# Binder substitutions against a strand and helix surface of a bacterial deaminase

The surface considered here posed a mixed chemical problem. A target strand offered greasy side chains next to small polar ones, while the loops and helix beside it carried both positive and negative charges and an aromatic ring. A binder had to cover the greasy parts, satisfy the polar ones and place its own charges opposite the right partners.

The target was a bacterial reactive intermediate/imine deaminase, one of a family that clears reactive enamine and imine by-products of metabolism. The binder was a small protein of 90 residues. Every pose and verdict below is a structure prediction model's opinion of the interface; none is a laboratory measurement.

Target sequence: MPLIFSNKEHAYIEKEKTEISQLFSVSKAPAAAGPYNKAFWSGDLLFCSGQIALDVNTMQLIKGGIEEQTRQACRNVSYVLEEYGLGLKNVVKTTIYLSNIEDYDIVNNIYKNYFVLKPARTLVEVAKLPKGALIEIEVIAKR

Starting binder sequence: MSVALDAVVVGLEENPDDSLTLRIRIGDVEVPLTLSEAEPSVSSIVTVDGRPAVISARRNGARVTGRVELAETEEDAREAIREFEREVRQ

Backbone model:
Amino acid sequence: MPLIFSNKEHAYIEKEKTEISQLFSVSKAPAAAGPYNKAFWSGDLLFCSGQIALDVNTMQLIKGGIEEQTRQACRNVSYVLEEYGLGLKNVVKTTIYLSNIEDYDIVNNIYKNYFVLKPARTLVEVAKLPKGALIEIEVIAKR
Amino acid sequence: MSVALDAVVVGLEENPDDSLTLRIRIGDVEVPLTLSEAEPSVSSIVTVDGRPAVISARRNGARVTGRVELAETEEDAREAIREFEREVRQ
């Protein structure tokens, strides 16, 4: 339902130059797929939902193995942080969930290029991740 | 003079140089718009059903916002672009 500009016939003559046909807003950060927010403030801390390697345009996992999924999960974390005015250097804690602990060294070699300030970290293997993901990354950041 | 402009965001892709390409379809015309941190706003004029349509977009980090406007003349379209640019700079 349009607001002030919804009816040019009630409007003053000066509204004849252009008509706005559509407003749009789109983001590289994947949308939340359930009853939660992408992130949530508590004081100066931003608590971020975990990110898997979703392609924002399809909302499906990207094709590829642990290397590709790690890069995309890190990028998705960065995209969410950017929506809240932060970056990866604001991250103070990460939690990494792996489907296979033997991917540890591969993940580390990629992770280090994203989380360069070496925030506190937990890394664990889990029974399953959403959509069959190989990795999920959860962060806490500080403004 | 009712004009039905059916605009659809087709996608948003990150390029290797960290710029973003927004693809938006208006009627049968698909328009790519590329935005970077250095050039965070862009406008384009396309013709839809014989009339100028203006697509204006601005980038804030990972998010792109904007509007599609239908103009009566090309001069009105160019003025719409200048108006958008003034809004972005405020």
């Amino acid at each position: 339902m349009p607001l002030i500009f919804s009816n040019k016939e009630h409007a003053y003559i000066e509204k004849e130059k252009t008509e706005i046909s559509q407003l749009f807003s789109v983001s590289k950060a994947p949308a939340a797929a359930g009853p939660y927010n992408k992130a949530f403030w508590s004081g100066d801390l931003l608590f971020c939902s975990g990110q898997i390697a979703l392609d924002v345009n399809t909302m499906q996992l990207i094709k590829g193995g642990i290397e590709e999924q790690t890069r995309q999960a890190c990028r998705n974390v960065s995209y969410v942080l950017e929506e809240y005015g932060l970056g990866l250097k604001n991250v103070v804690k990460t939690t990494i969930y792996l489907s296979n602990i033997e991917d540890y060294d591969i993940v580390n070699n990629i992770y280090k290029n994203y989380f360069v300030l070496k925030p506190a970290r937990t890394l664990v293997e889990v029974a399953k991740l959403p959509k069959g993901a190989l990795i999920e990354i959860e962060v806490i950041a500080k403004r | 003079m009712s004009v039905a402009l059916d605009a659809v965001v087709v996608g948003l892709e990150e390029n290797p140089d960290d710029s973003l390409t927004l693809r938006i379809r208006i009627g049968d015309v698909e328009v790519p718009l590329t935005l970077s941190e250095a050039e965070p706003s862009v406008s384009s004029i396309v013709t839809v059903d014989g009339r100028p349509a203006v697509i204006s977009a601005r980038r804030n980090g990972a998010r792109v916002t904007g509007r599609v406007e239908l103009a009566e003349t090309e001069e009105d379209a160019r003025e719409a672009i200048r108006e958008f640019e003034r809004e972005v700079r405020q």

On the target, the strand around Ile20 to Ser27 included Leu23, Phe24 and Val26. Lys28 and Asn57 lay in loops, and Arg75, Tyr79 and Glu83 on helices. The starting binder, the first incumbent, was not placed reliably against any of them, so its own contacts could not be described.

**Design 1.** Two binder substitutions were made together: leucine 5 to methionine, in a loop near the start of the chain, and leucine 70 to glycine, in strand 6. The pair was predicted to be tolerated, with no real change, and the incumbent stayed. Neither binder had a dependable pose, so the contacts could not show what either residue did.

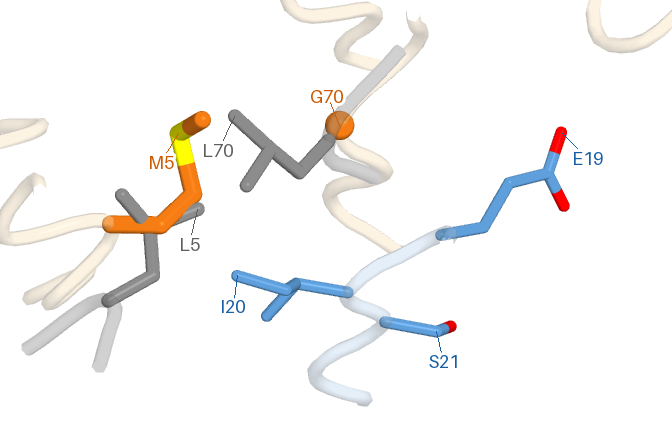
Leucine 70 to glycine and leucine 5 to methionine in the binder, with the old side chains gray, the new ones orange and target Glu19, Ile20 and Ser21 blue. The close-ups each come from a single predicted structure, whose polar contacts are dashed; the text counts only contacts that most of the models share.

Design 2. The substitution was glutamate 72 to arginine, in the binder loop after strand 6. The calculation was indifferent to it, and the incumbent was kept. The new arginine only grazed target Glu16 and Lys17. One is acidic and the other basic, so attraction and repulsion may have roughly cancelled.

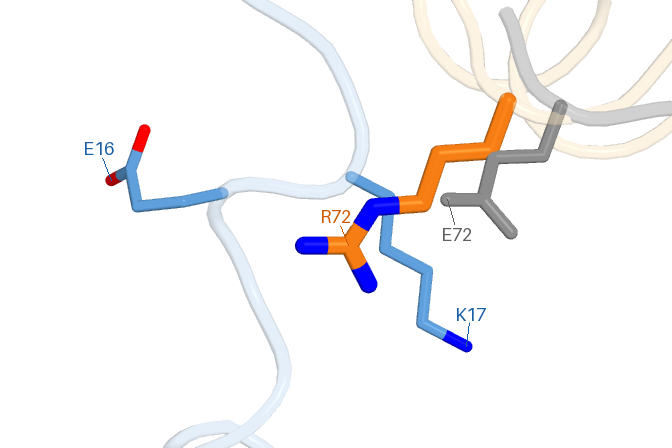
Glutamate 72 to arginine in the binder, with target Glu16 and Lys17 drawn.

Design 3. Alanine 7 to glycine, in strand 1 of the binder, removed a single methyl group. It was predicted to be tolerated, about level with the incumbent, which remained. No contacts could be assigned before or after; the change in size was small, which may be why little happened.

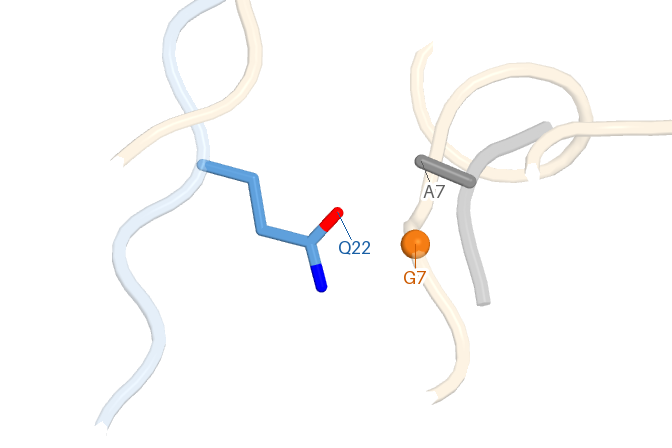
Alanine 7 to glycine in the binder, with target Gln22 drawn.

Design 4. Here leucine 70 to glutamine put a polar amide in strand 6 of the binder, where a greasy side chain had been. The complex was predicted to be neither stabilized nor destabilized, and the incumbent stood. Without a trustworthy pose, the contacts offered no explanation.

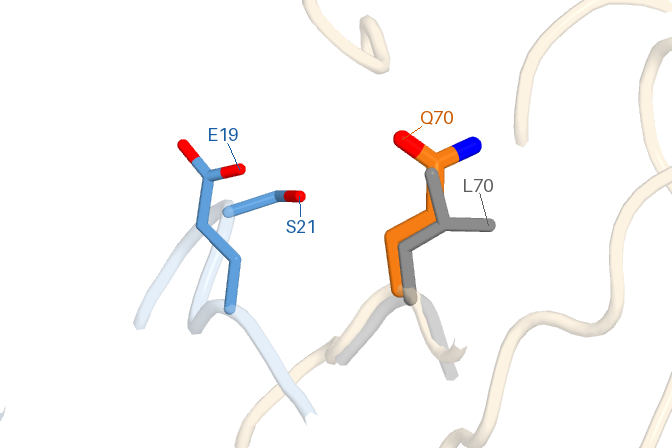
Leucine 70 to glutamine in the binder, with target Glu19 and Ser21 drawn.

Design 5. Leucine 12 to glutamine changed a residue of binder strand 1 from greasy to polar. It was disfavored by the calculation, and the incumbent was retained. The pose was unclear on both sides of the change, but the loss of a hydrophobic side chain was a plausible cause.

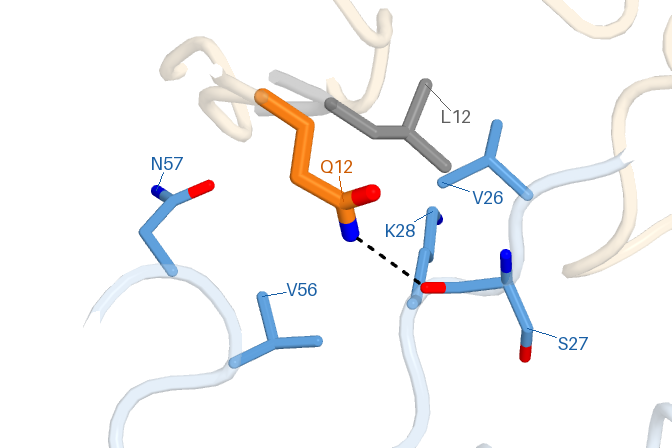
Leucine 12 to glutamine in the binder, with target Val26, Ser27, Lys28, Val56 and Asn57 drawn.

Design 6. Leucine 12 to glutamine appeared again, now joined by alanine 71 to tyrosine in strand 6 of the binder. Together they were predicted to destabilize the complex, so the incumbent stayed. Glutamine 12 had already been unfavorable alone; the tyrosine did not rescue it, and its separate effect remained unknown.

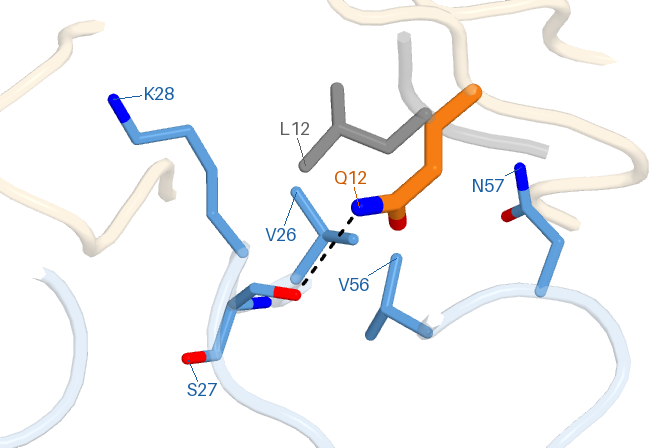
Leucine 12 to glutamine in the binder, with target Val26, Ser27, Lys28, Val56 and Asn57 drawn.

Design 7. Alanine 7 to tyrosine placed a large aromatic ring in binder strand 1. This was predicted to be damaging, and the incumbent was kept. Glycine at the same position had made little difference, so bulk was the likelier problem, although no reliable contacts were available to confirm it.

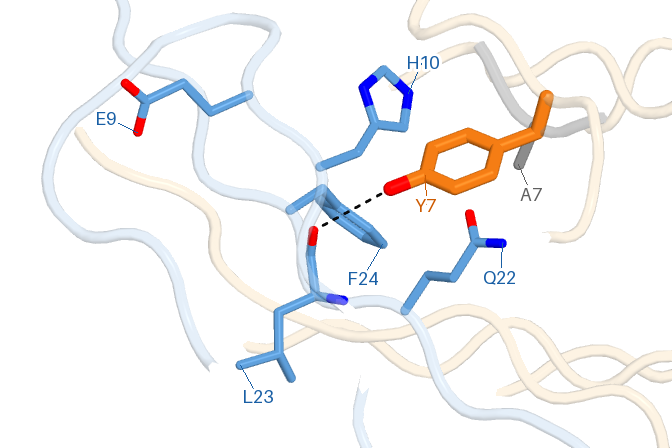
Alanine 7 to tyrosine in the binder, with target Glu9, His10, Gln22, Leu23 and Phe24 drawn.

Design 8. Glutamate 14 to aspartate, in strand 1 of the binder, kept the negative charge but shortened the side chain. It was predicted to be tolerated, neither better nor worse, and was not carried forward. The aspartate was modelled in a salt bridge with target Lys28 and a hydrogen bond to target Tyr79. These are suitable partners for an acid, yet they brought no overall gain in this background.

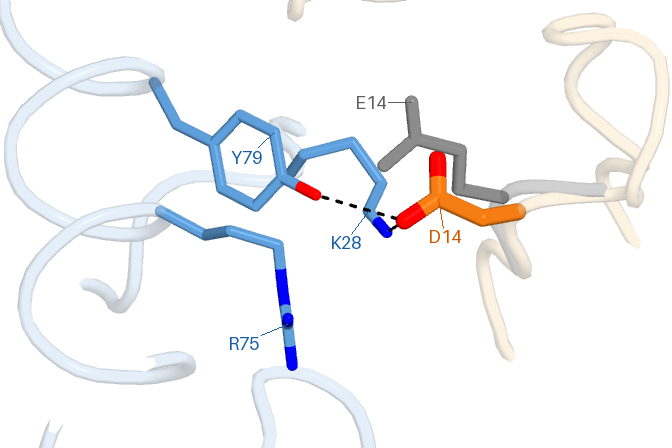
Glutamate 14 to aspartate in the binder, with target Lys28, Arg75 and Tyr79 drawn.

Design 9. Leucine 22 to arginine, in binder strand 2, was combined with leucine 70 to threonine in strand 6. The calculation disfavored the pair, and the incumbent remained. Glycine and glutamine had been accepted at position 70, which turned suspicion toward the charge at position 22, but this design could not separate the two.

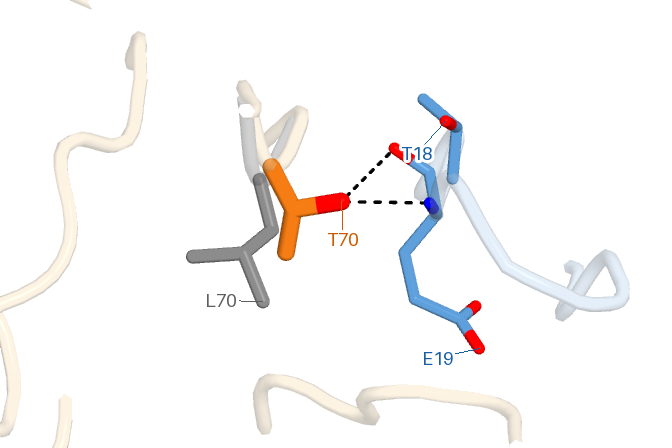
Leucine 70 to threonine in the binder, with the old binder laid onto the new pose and target Thr18 and Glu19 drawn.

Design 10. Leucine 22 to glutamate tested the opposite charge at that position, by itself. It too was predicted to destabilize the complex, and the incumbent was retained. No contacts could be read with confidence. The simplest inference was that a charged side chain suited this part of strand 2 poorly.

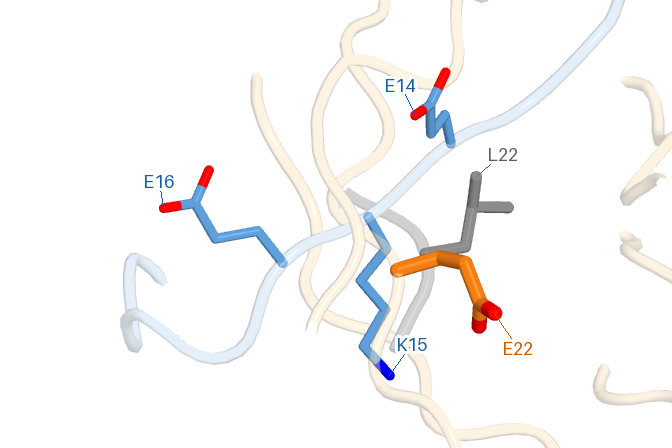
Leucine 22 to glutamate in the binder, with the old binder laid onto the new pose and target Glu14, Lys15 and Glu16 drawn.

Design 11. Leucine 12 to isoleucine kept the residue in binder strand 1 greasy and equal in size, but moved its branch closer to the backbone. It was predicted to be strongly advantageous, a large gain, and became the new incumbent. The binder now had a clear pose: isoleucine 12 packed against target Val26 and Lys28, while its backbone hydrogen-bonded to target Asn57. The altered shape probably fitted better, since hydrophobicity had hardly changed.

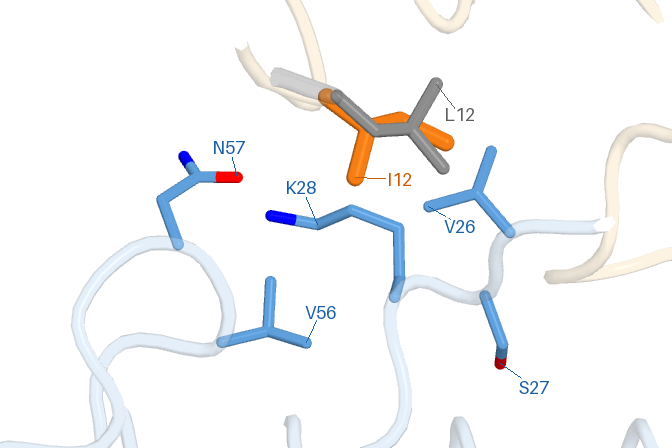
Leucine 12 to isoleucine in the binder, with target Val26, Ser27, Lys28, Val56 and Asn57 drawn.

Design 12. Isoleucine 24 to methionine, in binder strand 2, was paired with leucine 70 to tyrosine in strand 6. The combination was predicted to be severely damaging, and the incumbent stayed. In the incumbent, isoleucine 24 packed against target Phe24, and residue 70 shared a backbone-to-backbone hydrogen bond with target Glu19. Neither contact could be relied on afterward, because the pose itself was lost. Which substitution was responsible was unclear.

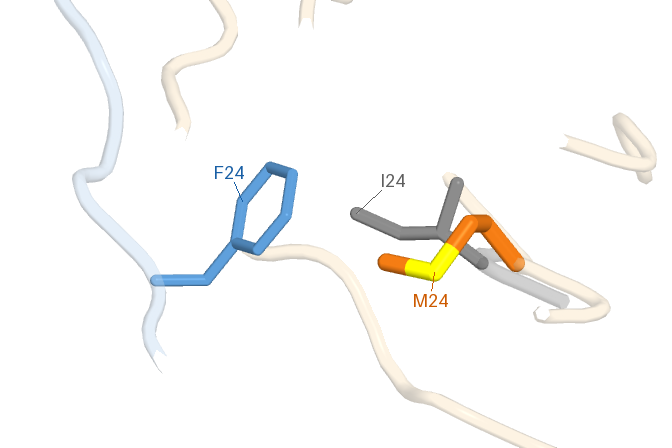
Isoleucine 24 to methionine in the binder, with the variant laid onto the earlier design's pose and target Phe24 drawn.

Design 13. Isoleucine 24 to methionine returned, this time with glutamate 72 to arginine in the loop after strand 6. The two were predicted to be tolerated, leaving the incumbent in place. Methionine 24 still packed against target Phe24, as one greasy side chain can often stand in for another. Residue 72 stayed at the margin of target Lys17 with either charge.

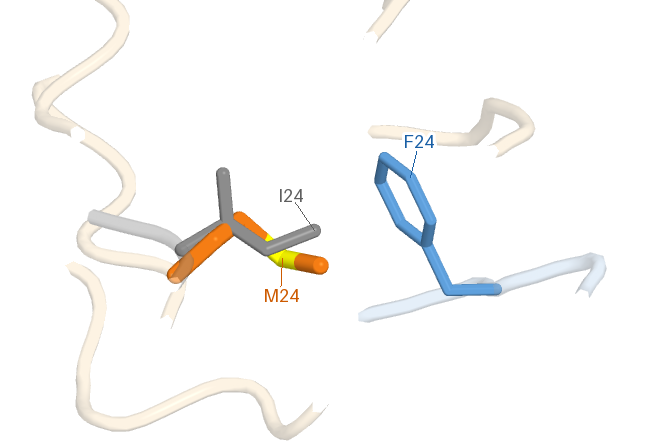
Isoleucine 24 to methionine in the binder, with target Phe24 drawn.

Design 14. Leucine 70 to tyrosine was now made alone in binder strand 6. The calculation found it neutral, and the incumbent was kept. The backbone hydrogen bond with target Glu19 gave way to packing of the tyrosine on target Ile20, and binder Glu69 newly packed on target Ser21. These gains and losses may have balanced. The heavy loss in design 12 therefore could not be pinned on this tyrosine by itself.

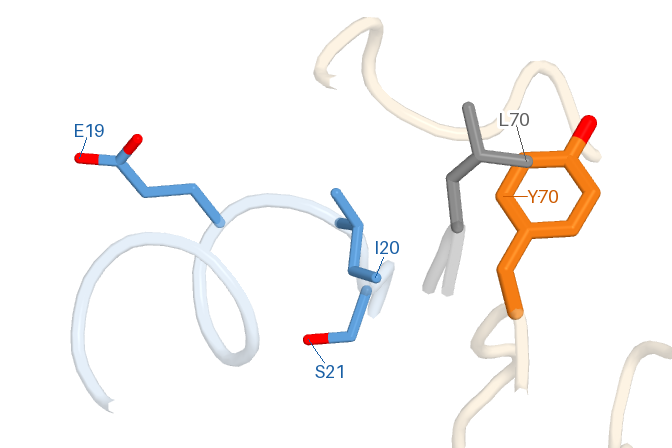
Leucine 70 to tyrosine in the binder, with target Glu19, Ile20 and Ser21 drawn.

Design 15. Arginine 63 to threonine removed a positive charge from binder strand 6. It was predicted to destabilize the complex, so the incumbent remained. The arginine had made a salt bridge with target Glu83 and a hydrogen bond to target Ser25, at the price of lying near the like charge of target Lys38. Threonine only skimmed the surface, and new packing of binder Leu22 on target Val26 did not make up the difference. Loss of the charge pairing was the probable reason.

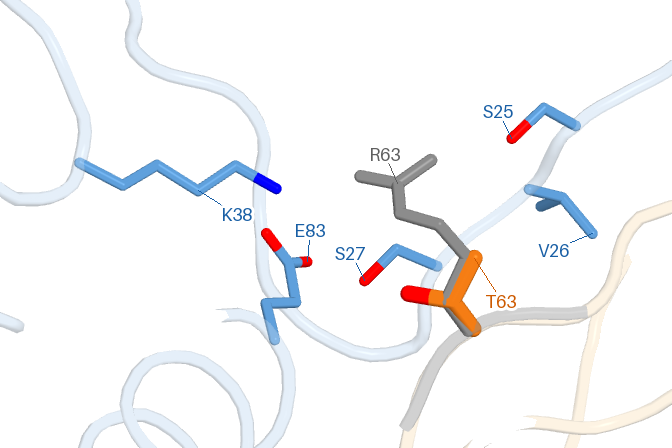
Arginine 63 to threonine in the binder, with target Ser25, Val26, Ser27, Lys38 and Glu83 drawn.

Design 16. Glutamate 14 to tyrosine, in binder strand 1, came with serine 56 to methionine in strand 5. The pair was strongly disfavored by the calculation, and the incumbent was retained. Glutamate 14 had hydrogen-bonded to and packed against target Tyr79, whereas serine 56 had made only slight contact with target Phe24. No dependable pose survived. Losing the acid may have hurt, but the methionine could not be excluded as a cause.

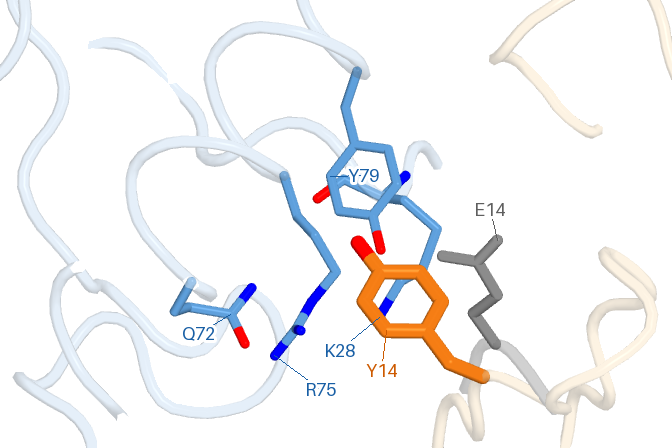
Glutamate 14 to tyrosine in the binder, with the variant laid onto the earlier design's pose and target Lys28, Gln72, Arg75 and Tyr79 drawn.

Design 17. Glutamate 14 to aspartate was combined with leucine 20 to tryptophan, in strand 2 of the binder. Together they were predicted to stabilize the complex, and this design became the incumbent. Aspartate 14 formed salt bridges with target Lys28 and Arg75 and kept its hydrogen bond to target Tyr79. Leucine 20 had packed only on target Lys28; tryptophan packed on both Lys28 and Tyr79 and hydrogen-bonded to the latter. Charge pairing and added aromatic surface both offered plausible reasons. The aspartate alone had been neutral in the starting background, but the tryptophan was never tested alone.

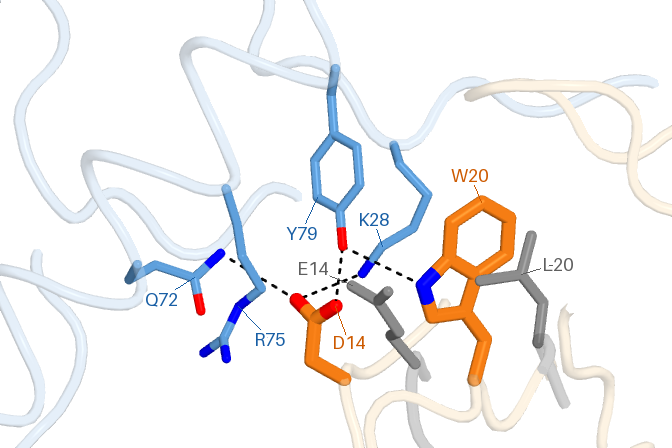
Glutamate 14 to aspartate and leucine 20 to tryptophan in the binder, with target Lys28, Gln72, Arg75 and Tyr79 drawn.

Design 18. Isoleucine 12 to leucine restored the original residue in binder strand 1. It was predicted to be damaging, and the incumbent stayed. Leucine kept its packing on target Lys28 and its backbone hydrogen bond to target Asn57, and added one to Lys28, but it lost the packing on target Val26. New contacts from binder Thr65 to target Ser25 and from binder Arg67 to target Leu23 did not compensate. Once more, shape appeared to matter beyond greasiness.

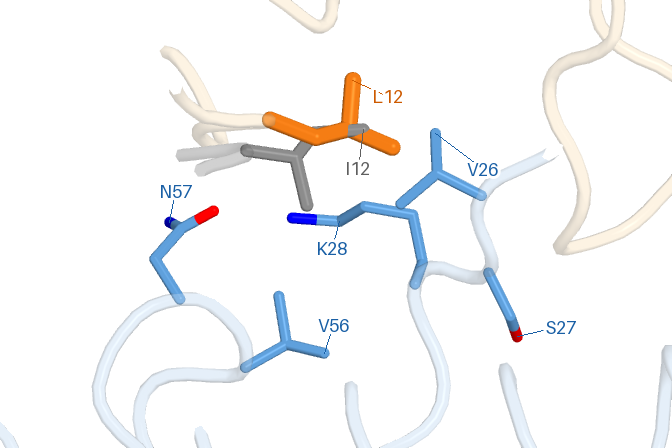
Isoleucine 12 to leucine in the binder, with target Val26, Ser27, Lys28, Val56 and Asn57 drawn.

Design 19. Glutamate 13 to aspartate shortened another acid in binder strand 1. It was favored by the calculation and replaced the incumbent. The glutamate had merely brushed target Lys28 and Asn57; the aspartate hydrogen-bonded to Asn57, a polar partner that suits it. Binder Thr65 also gained packing on target Ser25, while binder Ala80 lost its contact with target Thr18. The new hydrogen bond was the likeliest source of the gain.

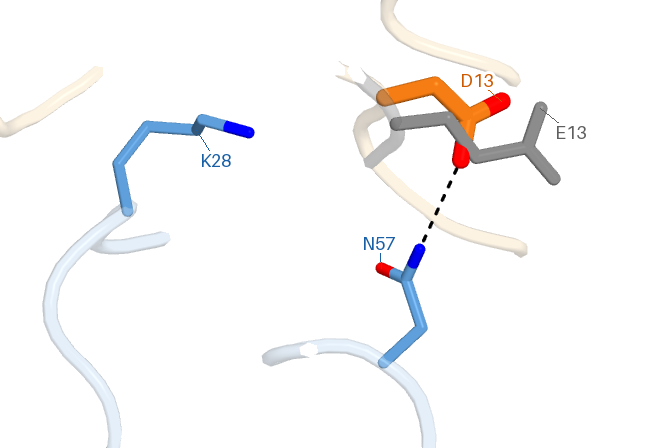
Glutamate 13 to aspartate in the binder, with target Lys28 and Asn57 drawn.

Design 19 was the best overall, with a large predicted improvement over the starting binder and a confidently modelled interface. It carried isoleucine 12, aspartate 13, aspartate 14 and tryptophan 20.

Final binder sequence: MSVALDAVVVGIDDNPDDSWTLRIRIGDVEVPLTLSEAEPSVSSIVTVDGRPAVISARRNGARVTGRVELAETEEDAREAIREFEREVRQ

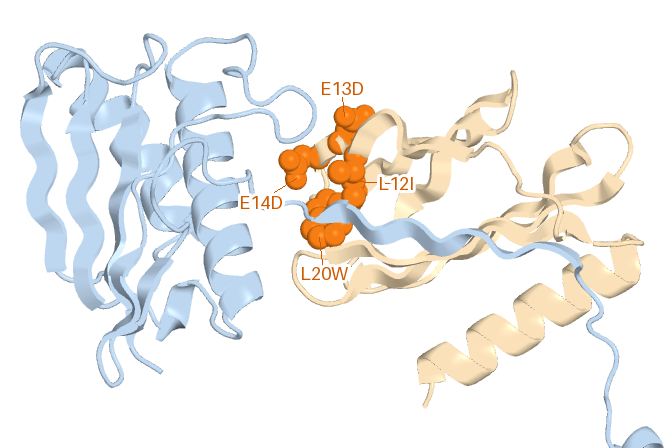
The whole final complex, with the target pale blue, the binder pale orange and the side chains that differ from the start shown as orange spheres.

**What this target wants from a binder**

The predictions favored a binder whose strand 6 ran along the target strand, with backbone hydrogen bonds from binder residues 64, 66, 68 and 70 to target Val26, Phe24, Gln22 and Glu19. Position 70 seemed to need little from its side chain: glycine (alongside methionine 5), glutamine and tyrosine were all tolerated.

Target Phe24 wanted greasy cover, supplied in the final model by binder residues including Val9, Leu22, Ile24 and Ile55. Methionine at 24 was acceptable in one pairing but not in another. At 22, glutamate was unfavorable, as was arginine when paired with threonine 70, so charge there was best avoided.

Position 12 was the most clearly tested. Isoleucine was preferred over leucine in two backgrounds, and glutamine was disfavored. Near target Asn57, Lys28, Arg75 and Tyr79, the predictions favored short acids at 13 and 14 and tryptophan at 20, though the benefit of the last two was seen only in combination. Arginine 63 was worth keeping for target Ser25 and Glu83. Position 7 called for a small residue, since tyrosine was disfavored there.